Designing a minibinder for a Streptomyces DUF4062 domain-containing protein

Target sequence: MFTANAVRIFIASPVDVQRERVVVREAMRHWNAVHAPNRKVILLPVGWETHAAPDSRNPAQDLIDKKLIDHCDVLIGLFHARIGTRAKDAVPATVHEIERFRQAGKRASIYFCTRNVPRALADGARLVDRLQKKLHSMNDAGLTDTYGTPESLKSKLDLLFNEVADEYTPSKDATS

Starting binder: MTPDERVAALTPAQRAFLREQAEAILGPGPGEPPPTEEEEDEFMRANAARIGNPRTIELPDDLPERLLALGR

Predicted starting complex, target first:
């Protein structure tokens, strides 16, 4: 057994980026396999199943999801052409949630897909464009990024995970 | 208290929490086999004092082999 610092990563994405949620999960598992023993950091996904499974949800699971979000260290948002539902029974990555996370001193990293938008999703894509412009206006380097392919998303996630882990890695060479 | 005594003192909700965490970390994901009973018991003994939202977690030394084998 070895001891690791736990980094809890909340993954927020609308249903139109389900493939990207898989990419994030696999990137975290791979990073943990390669780096967790040496860095003494483990990346833990939060909200994975409750956000990706839109079937019958009950109020107790929604309350548990909200509590888990509050205890997360990092927010990853994924958007393409749907902003997601906010008001009733979902936990979307809205501007308000992103601002609250950032104001608490926690890292938020929001990835926007550059793939072409199907005509049926044009209205949702305009909402995503507004979100992207709003976040860009906050002048926070590293808050937003783009990706075109699963491979490019994975590469950007690996960089993010290394940066996050550096913040949680115990110092080896501290001088008194 | 010994690790076995701490496990015996856990509530059913705390046991469920530790099993879910073990499966999230060690498990292969949907459609693949969960951790063995022995793996879950070892995880639970190592983490019985780490309830709620712990800063640190105890992990098996063979974590790389387990996770890389499942990534095929």
């Amino acid at each position: 057994m070895f001891t690791a610092n736990a980094v809890r990563i909340f993954i927020a994405s609308p249903v139109d980026v389900q493939r990207e949620r898989v990419v994030v999960r696999e990137a975290m598992r791979h990073w943990n396999a390669v780096h967790a023993p040496n860095r003494k950091v483990i990346l833990l996904p939060v909200g994975w199943e409750t956000h990706a499974a839109p079937d019958s949800r009950n109020p107790a699971q929604d309350l548990i999801d909200k509590k888990l979000i509050d205890h997360c260290d990092v927010l990853i948002g994924l958007f393409h052409a749907r902003i997601g539902t906010r008001a009733k029974d979902a936990v979307p990555a809205t501007v308000h949630e992103i601002e609250r996370f950032r104001q608490a001193g926690k890292r938020a990293s929001i990835y926007f897909c550059t793939r072409n938008v199907p005509r049926a999703l044009a209205d949702g894509a305009r909402l995503v464009d507004r979100l992207q412009k709003k976040l860009h206006s906050m002048n926070d380097a590293g808050l937003t990024d783009t990706y075109g392919t699963p491979e490019s998303l994975k590469s950007k996630l690996d960089l993010l995970f290394n940066e996050v882990a550096d913040e949680y890695t115990p110092s080896k060479d501290a001088t008194s | 208290m010994t690790p076995d005594e701490r496990v015996a003192a856990l509530t059913p909700a705390q046991r469920a929490f530790l099993r879910e965490q073990a499966e999230a970390i060690l498990g292969p994901g949907p459609g693949e086999p969960p951790p063995t009973e022995e793996e879950e018991d070892e995880f639970m003994r190592a983490n019985a004092a780490r309830i709620g939202n712990p800063r640190t977690i105890e992990l098996p030394d063979d974590l790389p082999e387990r996770l890389l084998a499942l990534g095929r």

All structures and outcomes here are computed predictions, plausible but untested by experiment.

1. Q: Does R50E/I57E/L68V make the starting design a weaker binder? A: Yes, far weaker by prediction, and the candidate has no reliable placement on the target. Binder I57, in a strand, pairs its backbone with target A4 and rests against target A6. A charge in that nonpolar spot is a plausible cause, though the swaps also shrink helical L68, which contacts target A33, and reverse the charge of peripheral R50.

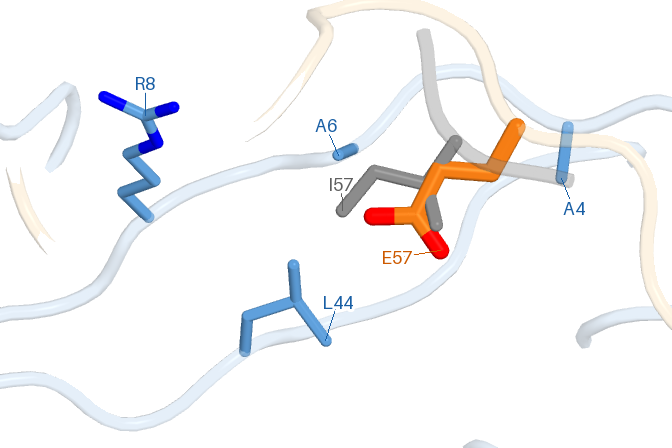
I57E near target A4, A6, R8 and L44, with the old side chain gray, the new one orange and target residues blue. In every panel, a dashed line is a polar contact in that particular model; only those that persist from model to model count as bonds in the text.

2. Q: What is the predicted binding effect of P54R/D61F? A: Negligible. In the binder's loops, R54 keeps the backbone hydrogen bond to target R8 and adds a bond to target H71, while F61 trades a bond to target M1 for contact with target F2. Binder N53 loses contacts with the same R8 and H71, so gains and losses may cancel. The starting design remains the current lead.

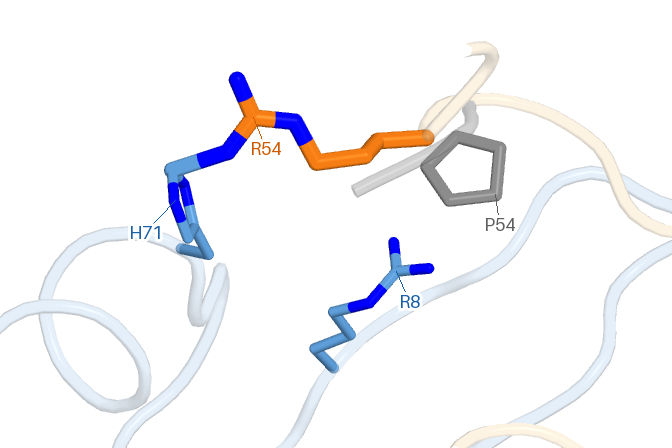
P54R beside target R8 and H71.

3. Q: Is R55M/L59Y a weaker or stronger partner for the target? A: Much weaker, the prediction suggests, with no trustworthy complex. Methionine cannot reproduce the salt bridge from binder loop residue R55 to target D73. Tyrosine may be too large or polar where strand residue L59 nestles against target F2 and I42. Either could be responsible.

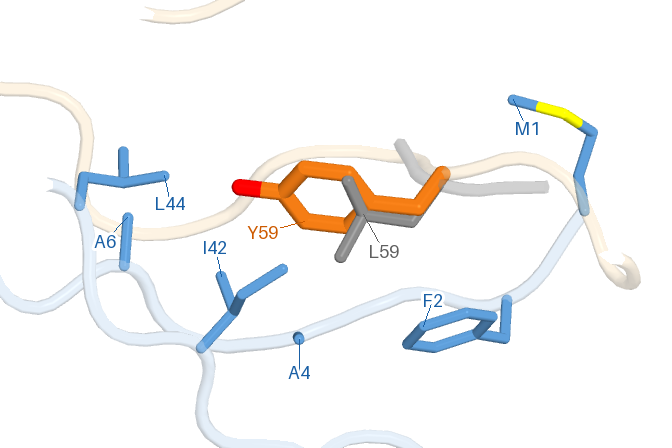
L59Y among target M1, F2, A4, A6, I42 and L44.

4. Q: Does N53L/E58D/L67M/L70A increase or decrease predicted binding, or leave it unchanged? A: It sharply decreases it, leaving the binding mode uncertain. The swaps remove the N53 amide that bonds to target R8 and H71, shorten E58, which bonds to target T3, and reshape helical L67 against target N32 and A33. L70 only grazes target R29. No single swap can be blamed.

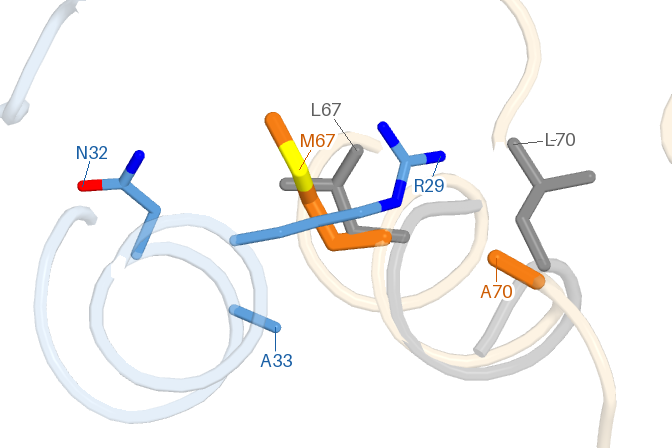
L67M/L70A near target R29, N32 and A33.

5. Q: How would you summarise P28E/E58M/P60I/D61P? A: Greatly reduced predicted binding, without a dependable docked structure. Binder P60 and D61 both contact target M1, with D61 bonding to its backbone, so moving the proline may distort this loop. E58M also gives up the bond to target T3. Whatever attraction E28 might offer nearby target R25 and R29 does not rescue the candidate.

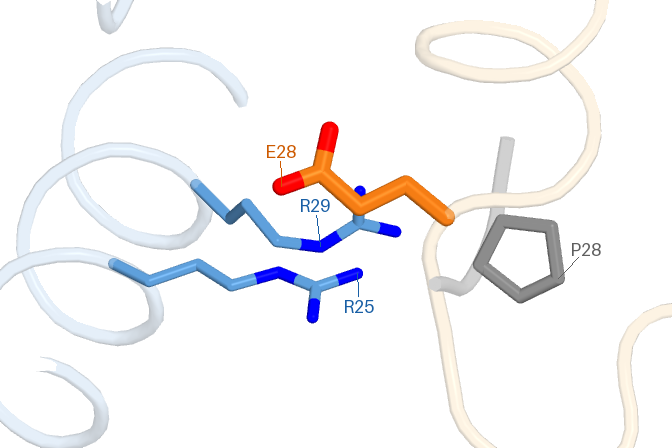
P28E near target R25 and R29, with the variant overlaid on the earlier design's pose.

6. Q: Would F17Y/E58V/L68I weaken binding? A: No, it is predicted to strengthen it, and this becomes the current lead. Binder V58 exchanges the bond to target T3 for contact with target M1, and valine's branched shape generally suits strands. Y17 begins to brush target R8, while I68 loosens against target A33. Binder N53 loses contacts, but A24 now meets target P45 and I57 meets target I42, so better nonpolar packing may explain the gain.

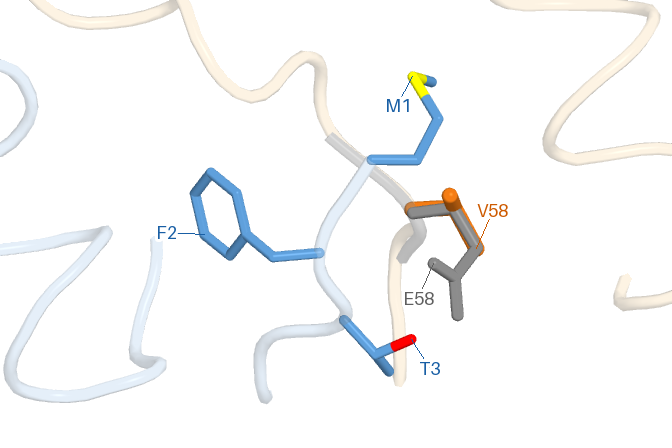
E58V beside target M1, F2 and T3.

7. Q: What verdict describes the predicted effect of Y17F/G27D/V58R/G71A on binding? A: Collapse. No credible complex emerges. The candidate removes the Y17 hydroxyl near target R8, puts a charge beside target M1 at position 58, and replaces two loop glycines. Binder G27 bonds through its backbone to target R25 and may need a shape that other residues adopt poorly.

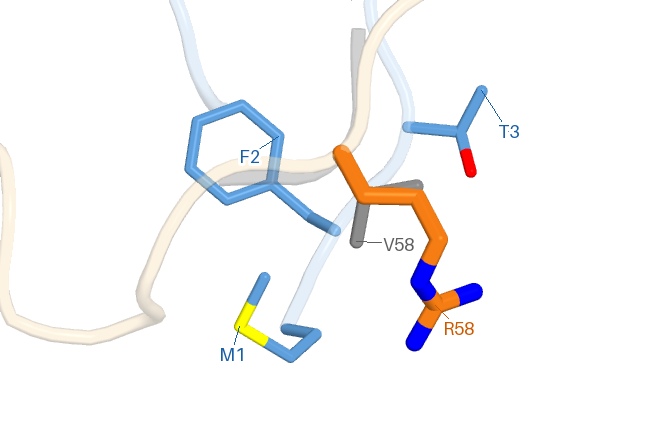
V58R beside target M1, F2 and T3.

8. Q: Is Q21V/G27A/L67V a stronger or weaker partner? A: Far weaker, it is predicted, and its position on the target is unresolved. In the binder's helices, Q21 lies against target L44, and L67 against target R29, N32 and A33. Valine has less reach and favors helices less than either. The glycine near target R25 is also replaced, so the cause is ambiguous.

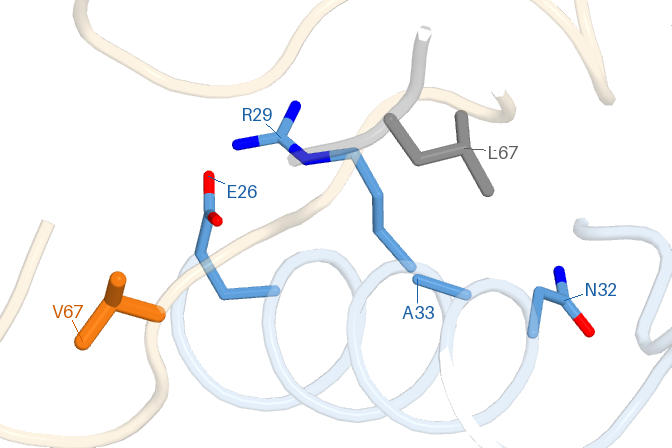
L67V near target E26, R29, N32 and A33, with the variant overlaid on the earlier design's pose.

9. Q: How would you classify predicted binding for G27Y/L63V/L70Y/G71W? A: Strongly decreased, and the binder shifts on the target. Y27 loses the backbone bond to target R25, and the shorter V63 lets go of target F2. Y70 settles against target R29 and W71 skims target E26, but this added bulk apparently cannot make up for the lost fit.

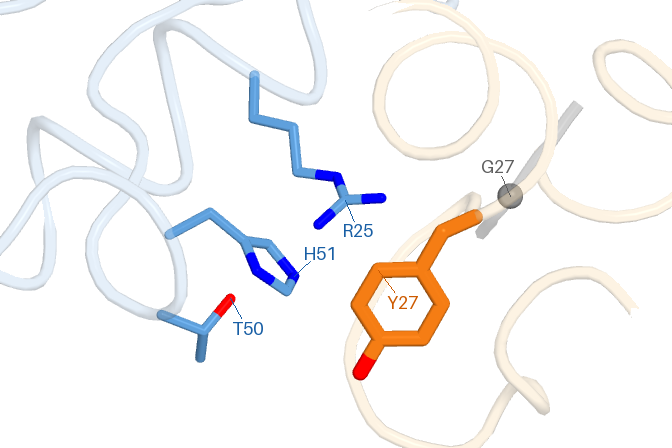
G27Y near target R25, T50 and H51.

10. Q: What sums up the binding consequence of M44L/T56I? A: Enhanced predicted binding, making this the current lead. Binder I56 lies against target T3 as threonine did, and helical position 44 has no lasting target contact before or after. Binder P54 even loses its bond to target R8. The contacts do not explain the gain.

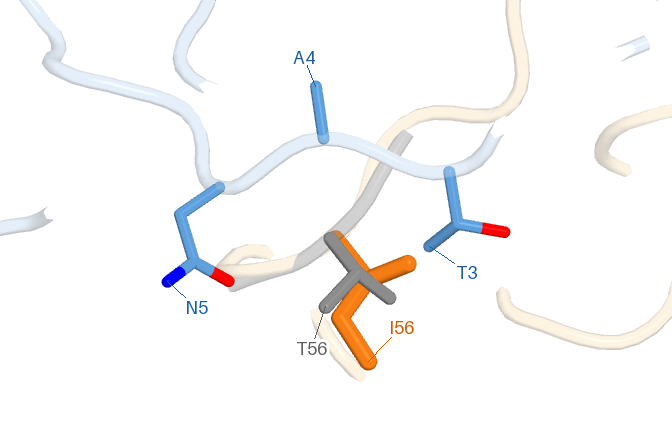
T56I beside target T3, A4 and N5.

11. Q: Does P28Q/P30N/P64Q make a weaker binder? A: Yes, weaker in the prediction. Binder P64 sits against target A33 and P37, whereas Q64 contacts target F2, which binder L63 loses. In the loop, Q28 makes only glancing contacts and N30 gains a hydrogen bond to target E26. Lost nonpolar contact and proline rigidity may outweigh that bond.

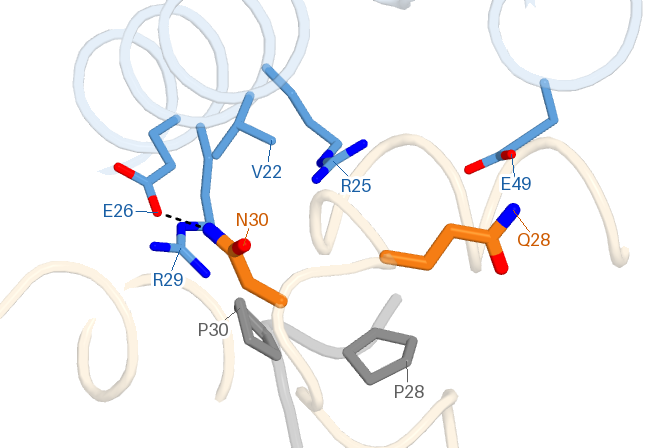
P28Q/P30N near target V22, R25, E26, R29 and E49.

12. Q: What is expected of binding with A24F/P28D/V58Y/P60T? A: Breakdown. The candidate finds no convincing bound arrangement. Binder A24 already touches target P45, so phenylalanine may crowd that spot. The swaps also alter V58 and P60, both against target M1, and remove the loop proline near target R25 and R29. Their effects cannot be separated.

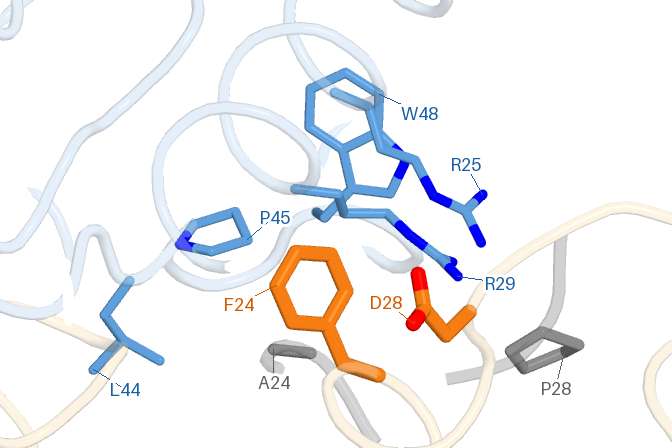
A24F/P28D near target R25, R29, L44, P45 and W48, with the variant overlaid on the earlier design's pose.

13. Q: Is L26F/R50N/G52N/I68L a weaker or stronger partner? A: Stronger, by prediction, and it becomes the current lead. Binder L68 regains its fit against target A33, F26 grazes target R29, and loop residues N50 and N52 make no lasting target contact. Binder Y17, Q21 and the P54 backbone now hydrogen-bond to target R8, although Q21 leaves target L44 and I56 loosens from target T3. The benefit may therefore be largely indirect.

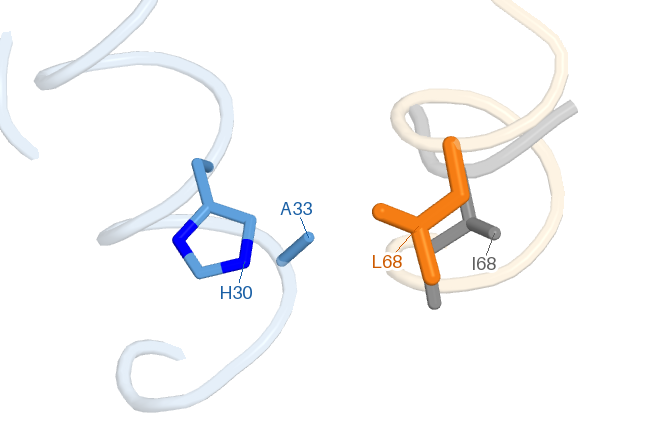
I68L beside target H30 and A33.

14. Q: Is predicted binding increased, decreased or unchanged by P54L/V58R/L59A/L70Q? A: Greatly decreased. Binder A59 keeps its backbone pairing with target F2 but no longer reaches target I42, and Q70 loses target R29. Binder L54, Y17 and Q21 all lose their bonds to target R8, while binder R55 sits close to that like charge. A new bond from R58 to target T3 seems too little compensation.

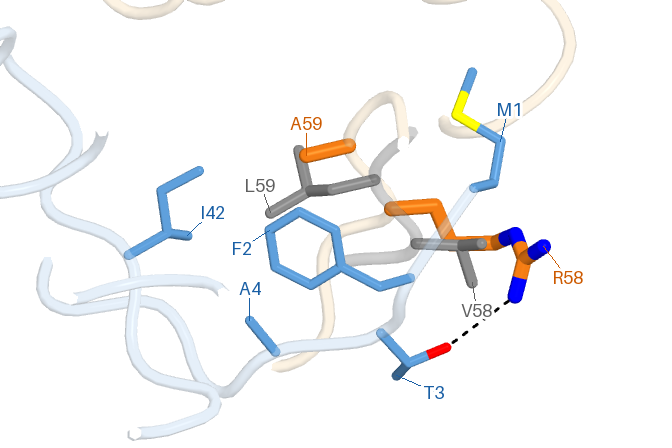
L59A/V58R among target M1, F2, T3, A4 and I42.

15. Q: How is the outcome of R55K/I56T/L67E best summarised? A: Much reduced predicted binding. Binder K55 keeps the backbone pairing with target A6 but loses the salt bridge to target D73 and contact with target N5 and Y168. Positive charge alone thus seems no substitute for arginine's reach and broad tip. However, E67 also loses target N32, and binder Q21 loses target R8, while T56 regains contact with target T3.

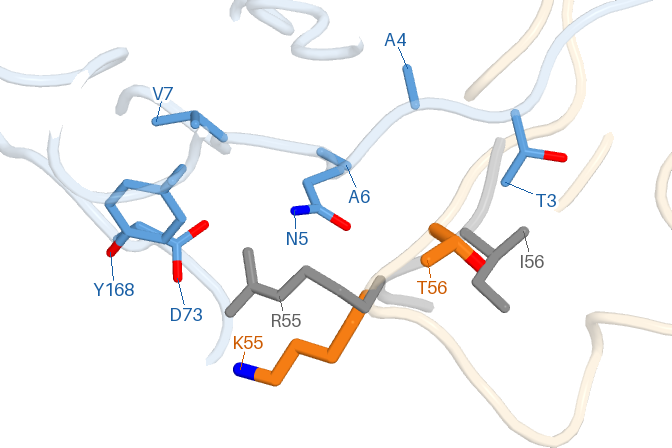
R55K/I56T among target T3, A4, N5, A6, V7, D73 and Y168.

16. Q: Would A22F/I25M/V58E/L70R weaken binding? A: No, predicted binding is about equivalent, and the current lead stays. Binder M25 preserves the nonpolar contact with target I42 and L44, and F22 has no lasting target contact. E58 trades target M1 for a hydrogen bond to target T3. R70 approaches the like charge of target R29, a possible cost that the candidate as a whole tolerates.

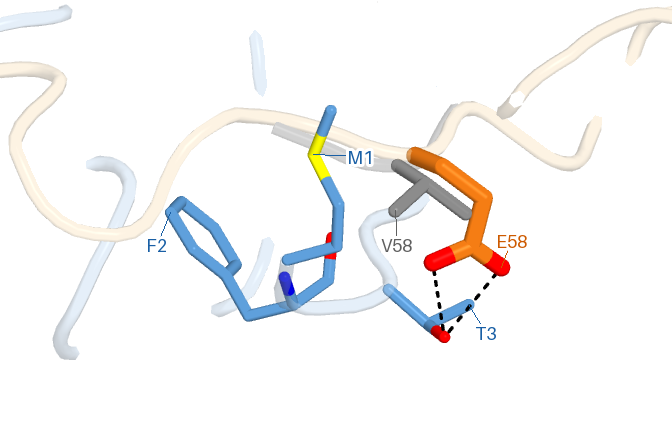
V58E beside target M1, F2 and T3.

The best design is candidate 13, which builds on candidates 6 and 10: MTPDERVAALTPAQRAYLREQAEAIFGPGPGEPPPTEEEEDEFLRANAANINNPRIIVLPDDLPERLLALGR

It carries F17Y/L26F/M44L/R50N/G52N/T56I/E58V, with L68 restored. It is predicted to bind far better than the start, through a confidently modelled interface.

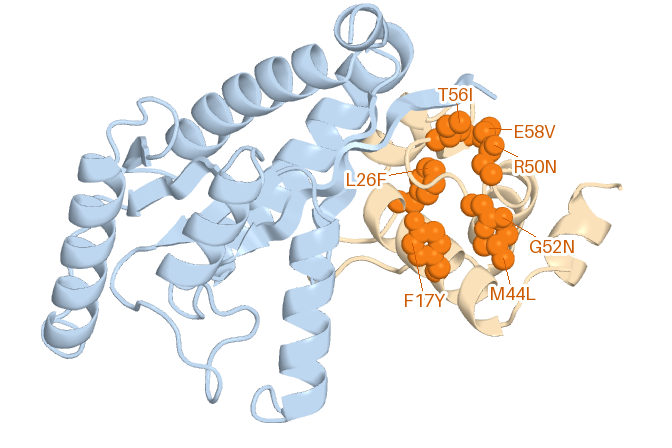
The final complex, with the target pale blue, the binder pale orange and side chains that differ from the start as orange spheres.

What does this target want? The predictions favor backbone pairing from binder positions 55, 57 and 59 to target A6, A4 and F2. They favor arginine at 55 for target D73, and aliphatic I57 and L59 against the nonpolar patch of target F2, A6, I42 and L44. Isoleucine or methionine at binder 25 covers part of that patch, and position 58 accommodates valine or glutamate.

They also favor hydrogen-bonding Y17 and Q21 facing target R8, small A24 against target P45, and glycine at 27. Binder D61 holds target M1, while nonpolar L63, P64, L67 and L68 cover target F2 and the helix bearing A33.

The predictions argue against charge at binder 57, resizing L59, and replacing G27, R55 or L67. Every candidate that did so fares far worse, but each carries other swaps too, so these cautions remain inferences.